The surface covered by this 89-residue minibinder lay on a DUF397 domain-containing protein from Nocardia. It comprised two helical stretches, an adjoining strand and nearby loops, with a mixture of nonpolar, polar and charged side chains. The structures and binding effects described here all came from prediction, and none was measured.

Target sequence: MTPTIRPRWTISSHSGGNGGECVEVDLVSDPVRIRDTKFQRNPRNKGKAQPQIAVPANLWPEVCNLAVSMVSRQVSDALSVTIHPDGSATFSGRQATLFYTPAEMDAFAKGVVDGEFDLS

Starting binder sequence: SEEELLKIIREVVQKLIERYRKEGSKNPIYKAVRELNRFAQGRPDPSEEYYFRGNSPEELEKLREMYRKNPEEVEEAIEEVLKELEKQQ

Predicted starting complex, target first:
């Protein structure tokens, strides 16, 4: 049986009110996928495929730790996390680069602390 | 020195962990690490500042001074303590 034609996307419960501004994570698939809800809100992106970063499941805890700790690191040859001085972040993968505001990163980190992004 | 840095981090982190466990945090170690990094960076969450009061002000200021001089050294030391704590679970 080959499940899945609808990846399950999770956002932090700490994300603010009227936001389509969240770190959005598919915890169901392997690899884990990250995307940016802001992409779809920009009318210039209508009809464009939404960029995603793939994170192998064995590296996902390290990515979460970097967000929690606010620490930059080249996680693998194909994946880096850069935390900027204002608390915003750039996640760089082979096929996409995603930018998250300080508020988005704070909400994501709080969700990580609460176990909302655990793999299991 | 590195030994002094690790000693300060261990003391502060353990007190934070104890308080977060009492609050029912699912991941008290991760929460403690997050708040310690924010404190060292000079951007503590105002709602969490209360939990630092049981520590020596001199040691807390030294942690911030060490972060300003060499952020990577402090970040690596906090991560080392995180790894130690995860092995003890």
């Amino acid at each position: 049986m080959t499940p899945t034609i609808r990846p399950r996307w999770t956002i932090s419960s700490h994300s603010g009110g009227n936001g389509g501004e969240c770190v959005e994570v598919d915890l169901v698939s392997d690899p884990v996928r990250i995307r940016d809800t802001k992409f779809q809100r920009n009318p210039r992106n209508k009809g464009k495929a939404q960029p995603q970063i793939a994170v192998p499941a064995n590296l996902w805890p390290e990515v979460c730790n970097l967000a929690v700790s606010m620490v930059s690191r080249q996680v693998s040859d194909a994946l880096s996390v850069t935390i900027h001085p204002d608390g915003s972040a750039t996640f760089s993968g082979r096929q996409a680069t995603l930018f998250y505001t300080p508020a988005e990163m704070d909400a994501f980190a709080k969700g990580v602390v609460d176990g909302e992004f655990d793999l299991s | 020195s590195e030994e002094e840095l690790l000693k300060i981090i261990r003391e502060v982190v353990q007190k934070l962990i104890e308080r977060y466990r009492k609050e029912g945090s699912k991941n008290p170690i991760y929460k403690a690490v997050r708040e310690l990094n924010r404190f060292a960076q000079g951007r503590p969450d105002p709602s969490e500042e209360y939990y630092f009061r049981g520590n020596s002000p001199e040691e807390l200021e030294k942690l911030r001074e060490m972060y300003r001089k060499n952020p990577e050294e402090v970040e690596e030391a906090i991560e080392e303590v995180l790894k130690e704590l995860e092995k003890q679970q």

The binder met the target through its second helix, the loop before it, and its fifth helix. A script introduced mutations in pairs into the best design so far, called the template. Below, mutated positions always belong to the binder, and the partners they touched to the target.

The first design changed arginine 34 to glutamate and leucine 82 to isoleucine. Arg34, in the second helix, had rested on Val68 and formed a salt bridge with Asp106; Leu82, in the fifth, had grazed Asn65. The pair was predicted to diminish binding, and no reliable pose emerged. Placing one carboxylate near another may have been unfavorable.

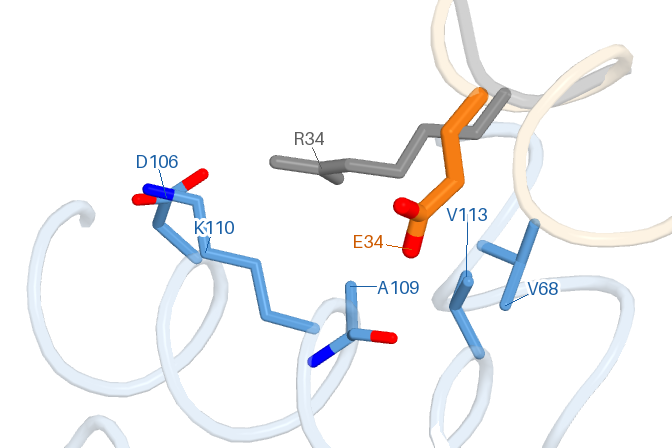
Arginine 34 to glutamate, overlaid on the template's pose near Val68 and Asp106, with the old side chain gray, the new one orange and target residues blue. These views use one predicted model apiece and draw its polar contacts as dashes; the text follows the consensus of the predictions, so the two can differ.

Next came arginine 34 to histidine, with glutamine 41 to aspartate. Gln41, farther along the same helix, had only brushed Ser69 and Met70. These mutations were expected to hurt. The binder's placement became uncertain, perhaps because a short, mostly neutral histidine could not replace the bridge to Asp106.

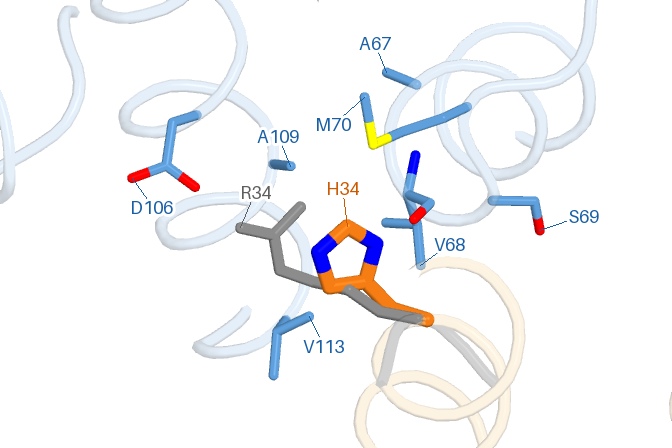
Arginine 34 to histidine, overlaid on the template's pose near Val68, Asp106 and Val113.

Asparagine 27 to leucine was paired with valine 33 to tyrosine. From the loop, Asn27 had hydrogen-bonded to the backbone of Val113, while Val33 lay at the fringe of Ser69. Predicted binding diminished, with no dependable model of the complex. Leucine's side chain cannot hydrogen-bond, and tyrosine may have been too bulky.

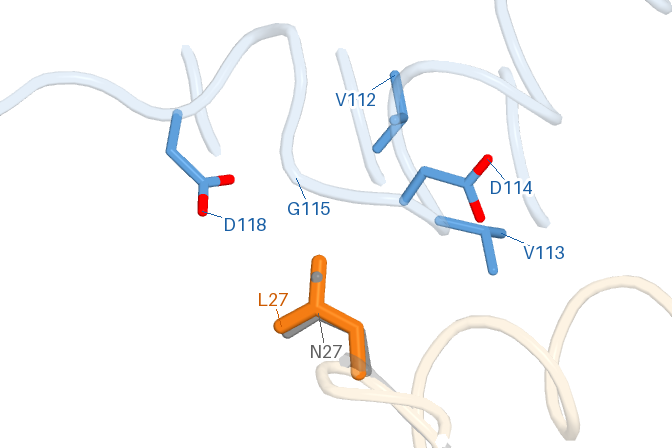
Asparagine 27 to leucine, overlaid on the template's pose near Val112, Val113 and Asp118.

Another design changed tyrosine 30 to isoleucine and arginine 34 to isoleucine. Tyr30, in the second helix, had both packed against and hydrogen-bonded to Asn65. The combination was expected to hurt and yielded no clear pose. Two short, branched side chains probably could not make up for the lost polar links to Asn65 and Asp106.

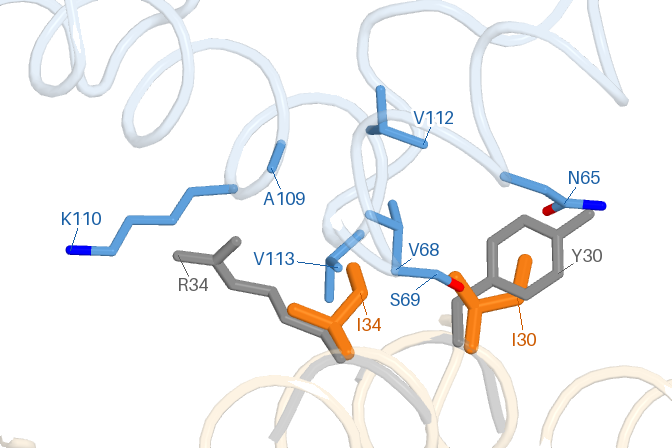
Isoleucines at positions 30 and 34, overlaid on the template's pose near Asn65, Val68 and Val113.

Lysine 26 to aspartate accompanied tyrosine 30 to leucine. Lys26 had reached from the loop to Asp114 and Gly115, and Tyr30 to Asn65. Together they were predicted to diminish binding, leaving the interface unresolved. Repulsion from Asp114 or loss of the aromatic ring could have been responsible.

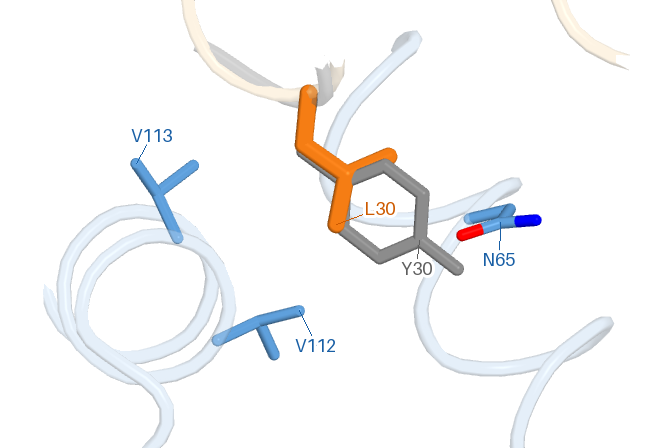
Tyrosine 30 to leucine, with the target's Asn65, Val112 and Val113.

The following design changed lysine 26 to arginine and lysine 31 to tryptophan. Lys26 had touched Asp114 and Gly115, and helical Lys31 had leaned on Val113. This too was expected to hurt, and no trustworthy pose was found. Since arginine preserved the charge, tryptophan's bulk was the likelier, though unproven, cause.

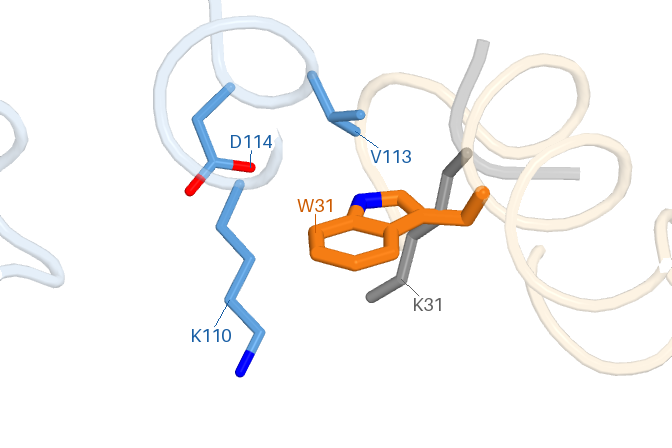
Lysine 31 to tryptophan, with the target's Lys110, Val113 and Asp114.

Valine 33 to alanine and arginine 38 to alanine trimmed the second helix. Val33 had scarcely reached Ser69, and Arg38 had no stable partner. The prediction was for diminished binding, without a settled pose. Such sparse contacts did not explain the loss.

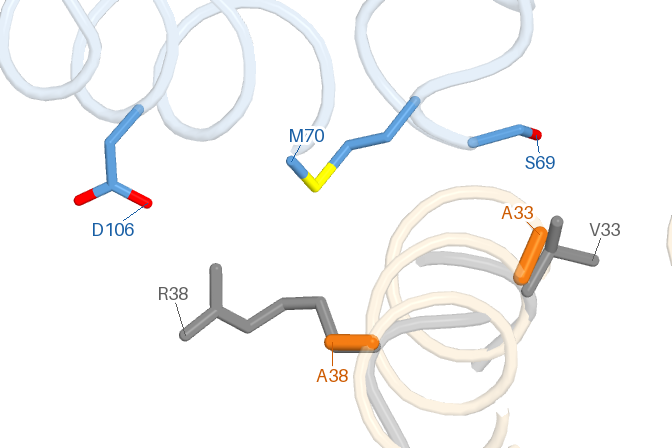
Alanines at positions 33 and 38, overlaid on the template's pose near Ser69, Met70 and Asp106.

Arginine 34 to tyrosine was then combined with aspartate 45 to glutamate. Arg34 had contacted Val68 and Asp106, whereas Asp45, in a loop, made no lasting contact. The design was predicted to boost binding greatly and became the template. Tyr34 hydrogen-bonded to Asp106 and lay against Ala109, Lys110 and Val113. The pose shifted, bringing the binder's Tyr30 onto Val68 and its Val33 onto Val68 and Ser69. Glu45 remained uninvolved, so tyrosine probably mattered more, its ring covering nonpolar surface while its hydroxyl served the carboxylate.

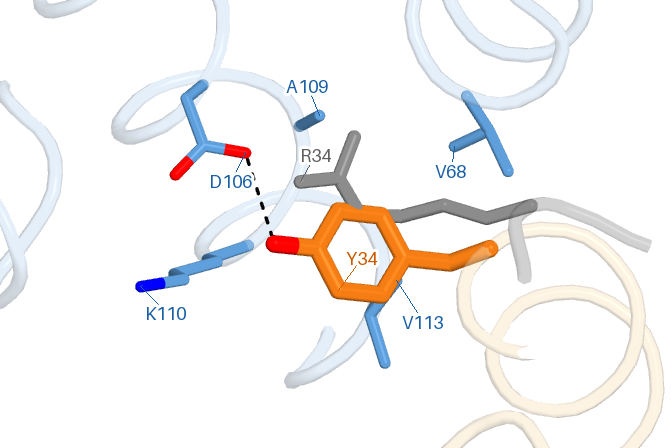
Arginine 34 to tyrosine, with the target's Asp106, Ala109, Lys110 and Val113.

On this template, lysine 26 to proline was tried with tyrosine 34 to lysine. Lys26 had touched Asp114, and Tyr34 had spanned the patch from Asp106 to Val113. The pair was expected to hurt severely, and the pose became indeterminate. Lysine lacked the ring's broad face, and proline may have distorted the loop.

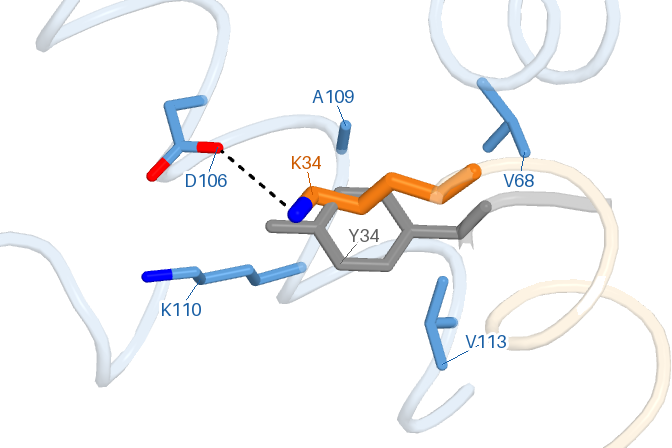
Tyrosine 34 to lysine, with the target's Asp106, Lys110 and Val113.

Lysine 26 to asparagine came with tyrosine 30 to isoleucine. Lys26 had contacted Asp114, while Tyr30 had hydrogen-bonded to Asn65 and nestled against Val68, Val112 and Val113. Predicted binding diminished sharply, with no credible pose. Isoleucine may have been too small to fill the space among these valines.

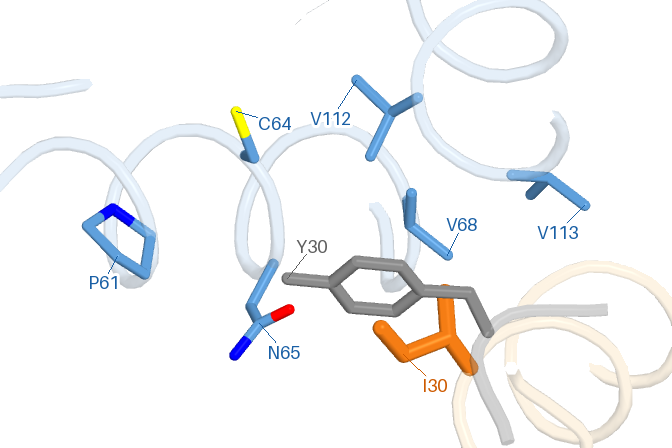
Tyrosine 30 to isoleucine, with the target's Asn65, Val68, Val112 and Val113.

The next mutations were asparagine 27 to histidine and glutamate 76 to aspartate. Asn27 had hydrogen-bonded to the backbone of Val112 and Val113, and Glu76, in the fifth helix, had rested on Val71. They were expected to hurt badly, and the binder could not be placed reliably. An imidazole may not have matched the amide's bonding geometry, though the shorter acid could also have contributed.

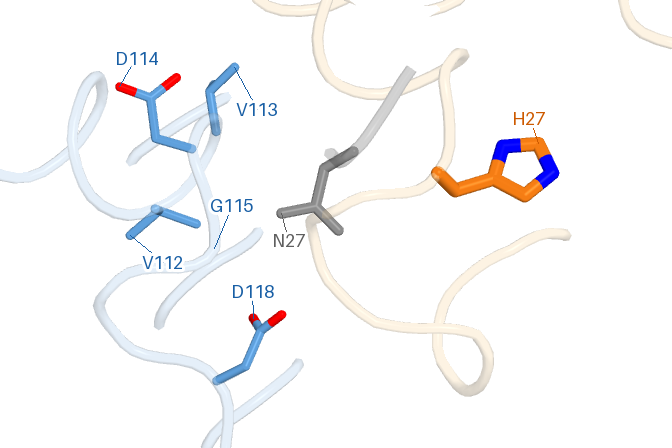
Asparagine 27 to histidine, with the target's Val112, Val113 and Asp118.

Tyrosine 30 to phenylalanine was joined by glutamate 79 to arginine. Tyr30 had hydrogen-bonded to Asn65; Glu79, in the fifth helix, had touched Ser69 and Val71 and formed a salt bridge with Arg73. Predicted binding was essentially unchanged, and the template stayed. Phe30 packed against Cys64, Asn65, Val68 and Val112, suggesting that the ring mattered more than the hydroxyl. Arg79 paired with Glu62 and hydrogen-bonded to Asn65, but sat near the like charge of Arg73. The binder's Glu76 took over the bridge to Arg73, while its Asn27 lost the bond to Val113, so gains and losses may have cancelled.

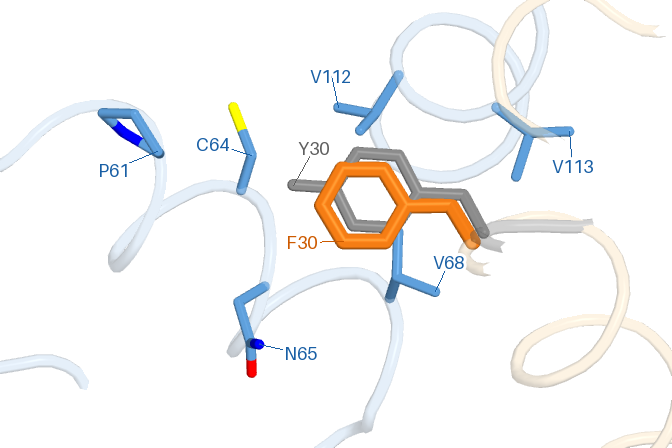
Tyrosine 30 to phenylalanine, with the target's Cys64, Asn65, Val68 and Val112.

Tyrosine 34 to histidine was tested alongside glutamate 86 to valine. Tyr34 had hydrogen-bonded to Asp106, and Glu86, late in the fifth helix, to Asn65. The design was expected to hurt. His34 retained only Val113, Val86 had no steady partner, and the binder's Arg38 came near the positive Lys110. The smaller ring apparently could not span the patch.

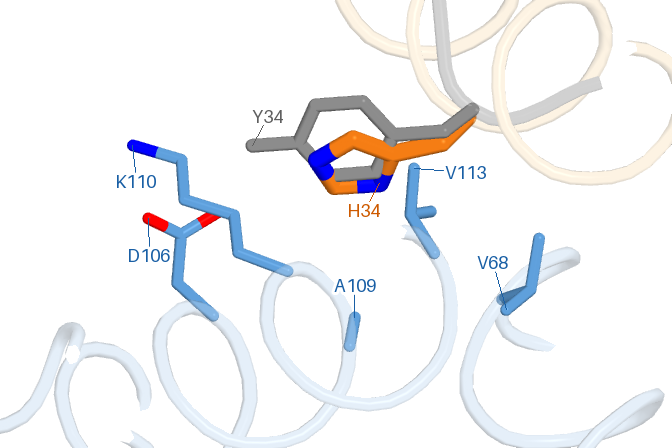
Tyrosine 34 to histidine, with the target's Asp106, Ala109, Lys110 and Val113.

In the fifth helix, glutamate 75 to lysine was combined with glutamate 79 to phenylalanine. Glu75 had skimmed Ser69, Met70 and Val71, and Glu79 had bridged to Arg73. This pair was predicted to boost binding and was carried into the template. Lys75 hydrogen-bonded to the backbone of Met70, and Phe79 spread across Asn65, Leu66, Ser69, Val71 and Arg73. The binder's Glu76 and Lys83 formed salt bridges with Arg73 and Glu62, respectively, although its Asn37 and Arg38 lost polar links. The ring plausibly suited this partly nonpolar patch, but neither mutation was tested alone.

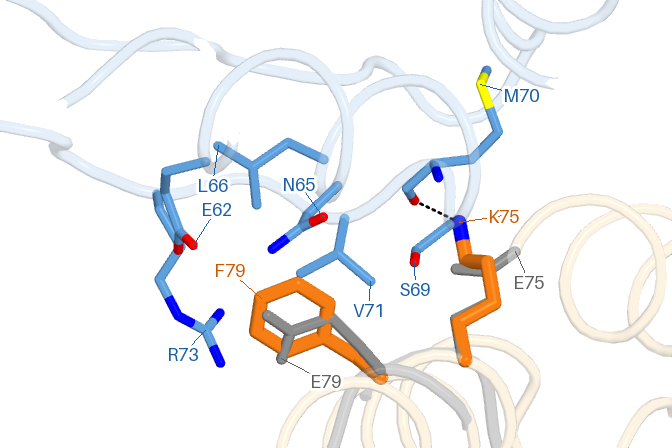
Glutamate 79 to phenylalanine and glutamate 75 to lysine, with the target's Leu66, Met70, Val71 and Arg73.

Asparagine 27 to tyrosine and valine 33 to leucine followed. Asn27 had hydrogen-bonded to Asp118 and the backbone of Val112 and Val113, while Val33 sat against Val68 and Ser69. A large drop in binding was predicted. Tyr27 still bonded to Asp118 but lost the backbone links, Leu33 made no stable contact, and the binder's Tyr30 left Cys64 and Val68. The larger side chains may have pried the second helix away.

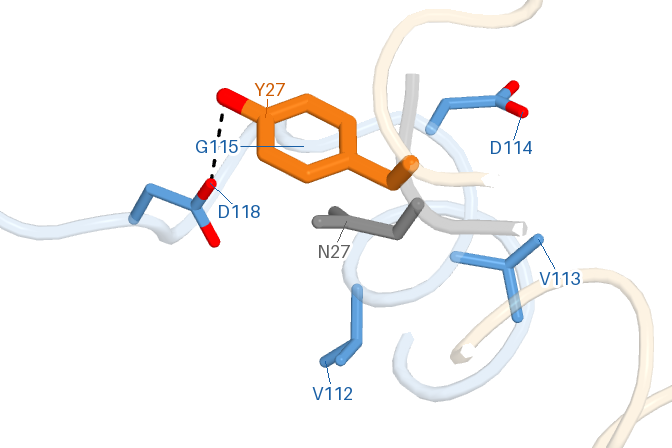
Asparagine 27 to tyrosine, with the target's Val113, Asp114, Gly115 and Asp118.

Phenylalanine 79 to tyrosine was paired with glutamate 86 to valine. Phe79 had covered the patch around Leu66, and Glu86 had hydrogen-bonded to Asn65. The design was expected neither to help nor to hurt appreciably, so the template was kept. Tyr79 preserved most of the packing and added a hydrogen bond to Glu62, while Val86 only grazed Asn65. One polar link may have offset the other, or both counted for little.

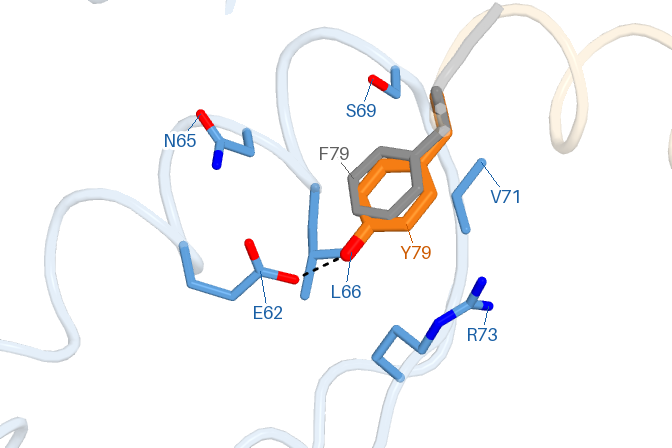
Phenylalanine 79 to tyrosine, with the target's Glu62, Leu66, Val71 and Arg73.

Tyrosine 34 to isoleucine came with leucine 82 to tyrosine. Tyr34 had engaged Asp106, Ala109, Lys110 and Val113, and Leu82 had packed against Asn65. These mutations were predicted to diminish binding greatly, and no convincing pose remained. Isoleucine offered neither ring nor hydroxyl, and Tyr82 may have added crowding.

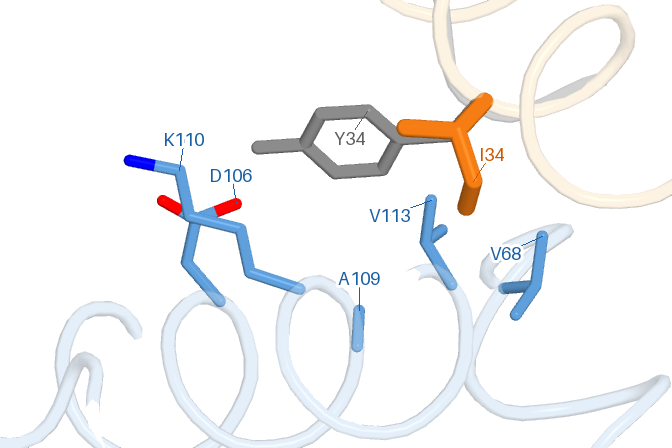
Tyrosine 34 to isoleucine, overlaid on the template's pose near Asp106, Ala109 and Val113.

Leucine 82 to tryptophan was combined with lysine 83 to arginine. Leu82 had touched Asn65, and Lys83 had formed a salt bridge with Glu62. The pair was expected to hurt. Trp82 reached Pro61, Glu62 and Asn65, but Arg83 found no steady partner, and the binder's Tyr30 and Glu86 both lost their hydrogen bonds to Asn65. The indole may have displaced useful contacts in making its own.

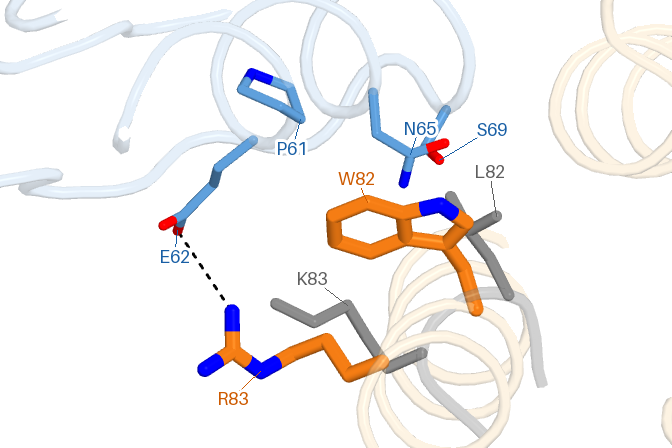
Leucine 82 to tryptophan and lysine 83 to arginine, with the target's Pro61, Glu62 and Asn65.

Valine 33 to threonine was tried with glutamate 86 to glutamine. Val33 had lain against Val68 and Ser69, and Glu86 had hydrogen-bonded to Asn65. Predicted binding hardly moved, and the template stood. Both replacements kept these contacts, suggesting that shape sufficed at position 33 and that charge was unnecessary at 86.

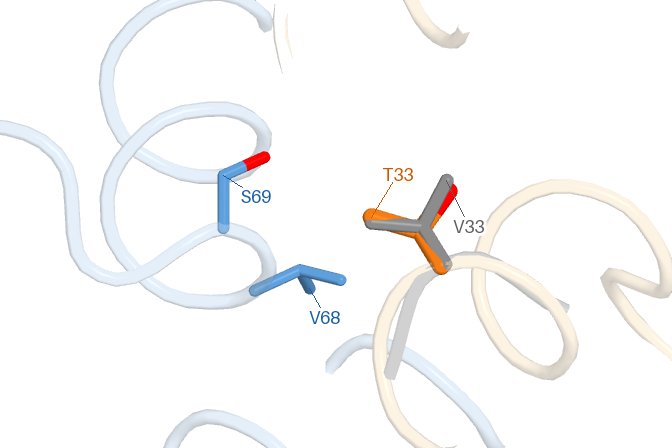
Valine 33 to threonine, with the target's Val68 and Ser69.

The best design overall carried arginine 34 to tyrosine, aspartate 45 to glutamate, glutamate 75 to lysine and glutamate 79 to phenylalanine. Its interface was modelled with confidence, and it was predicted to bind far better than the starting binder.

Final binder sequence: SEEELLKIIREVVQKLIERYRKEGSKNPIYKAVYELNRFAQGRPEPSEEYYFRGNSPEELEKLREMYRKNPEEVKEAIFEVLKELEKQQ

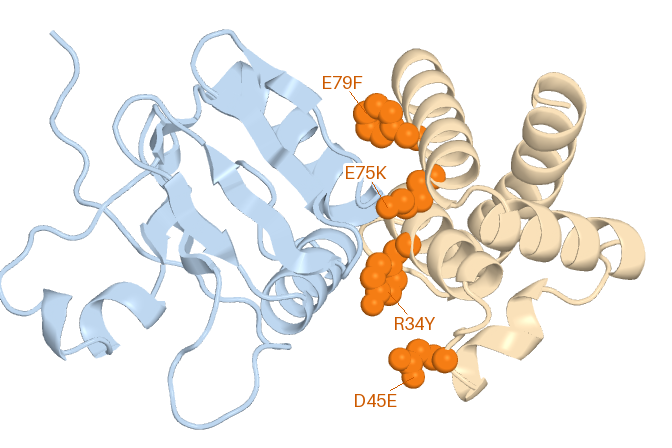
The final complex, with the target pale blue, the binder pale orange and side chains that differ from the start as orange spheres.

For this target, the predictions favored three aromatic side chains on the binder: tyrosine at 34, covering Ala109, Lys110 and Val113 while bonding to Asp106; tyrosine or phenylalanine at 30, against Asn65, Val68 and Val112; and either ring at 79, over Leu66 and Val71. They also favored a compact amide at 27 to meet the target's backbone, and a small branched residue, valine or threonine, at 33. Around this core, the binder's Lys75 bonded to the backbone of Met70, and its Glu76 and Lys83 complemented the target's Arg73 and Glu62, while position 86 appeared tolerant. With the caveat that mutations always came in pairs, the predictions argued against giving up the tyrosine at 34 or the ring at 30, replacing the amide at 27, and adding bulk at 31, 33 or 82.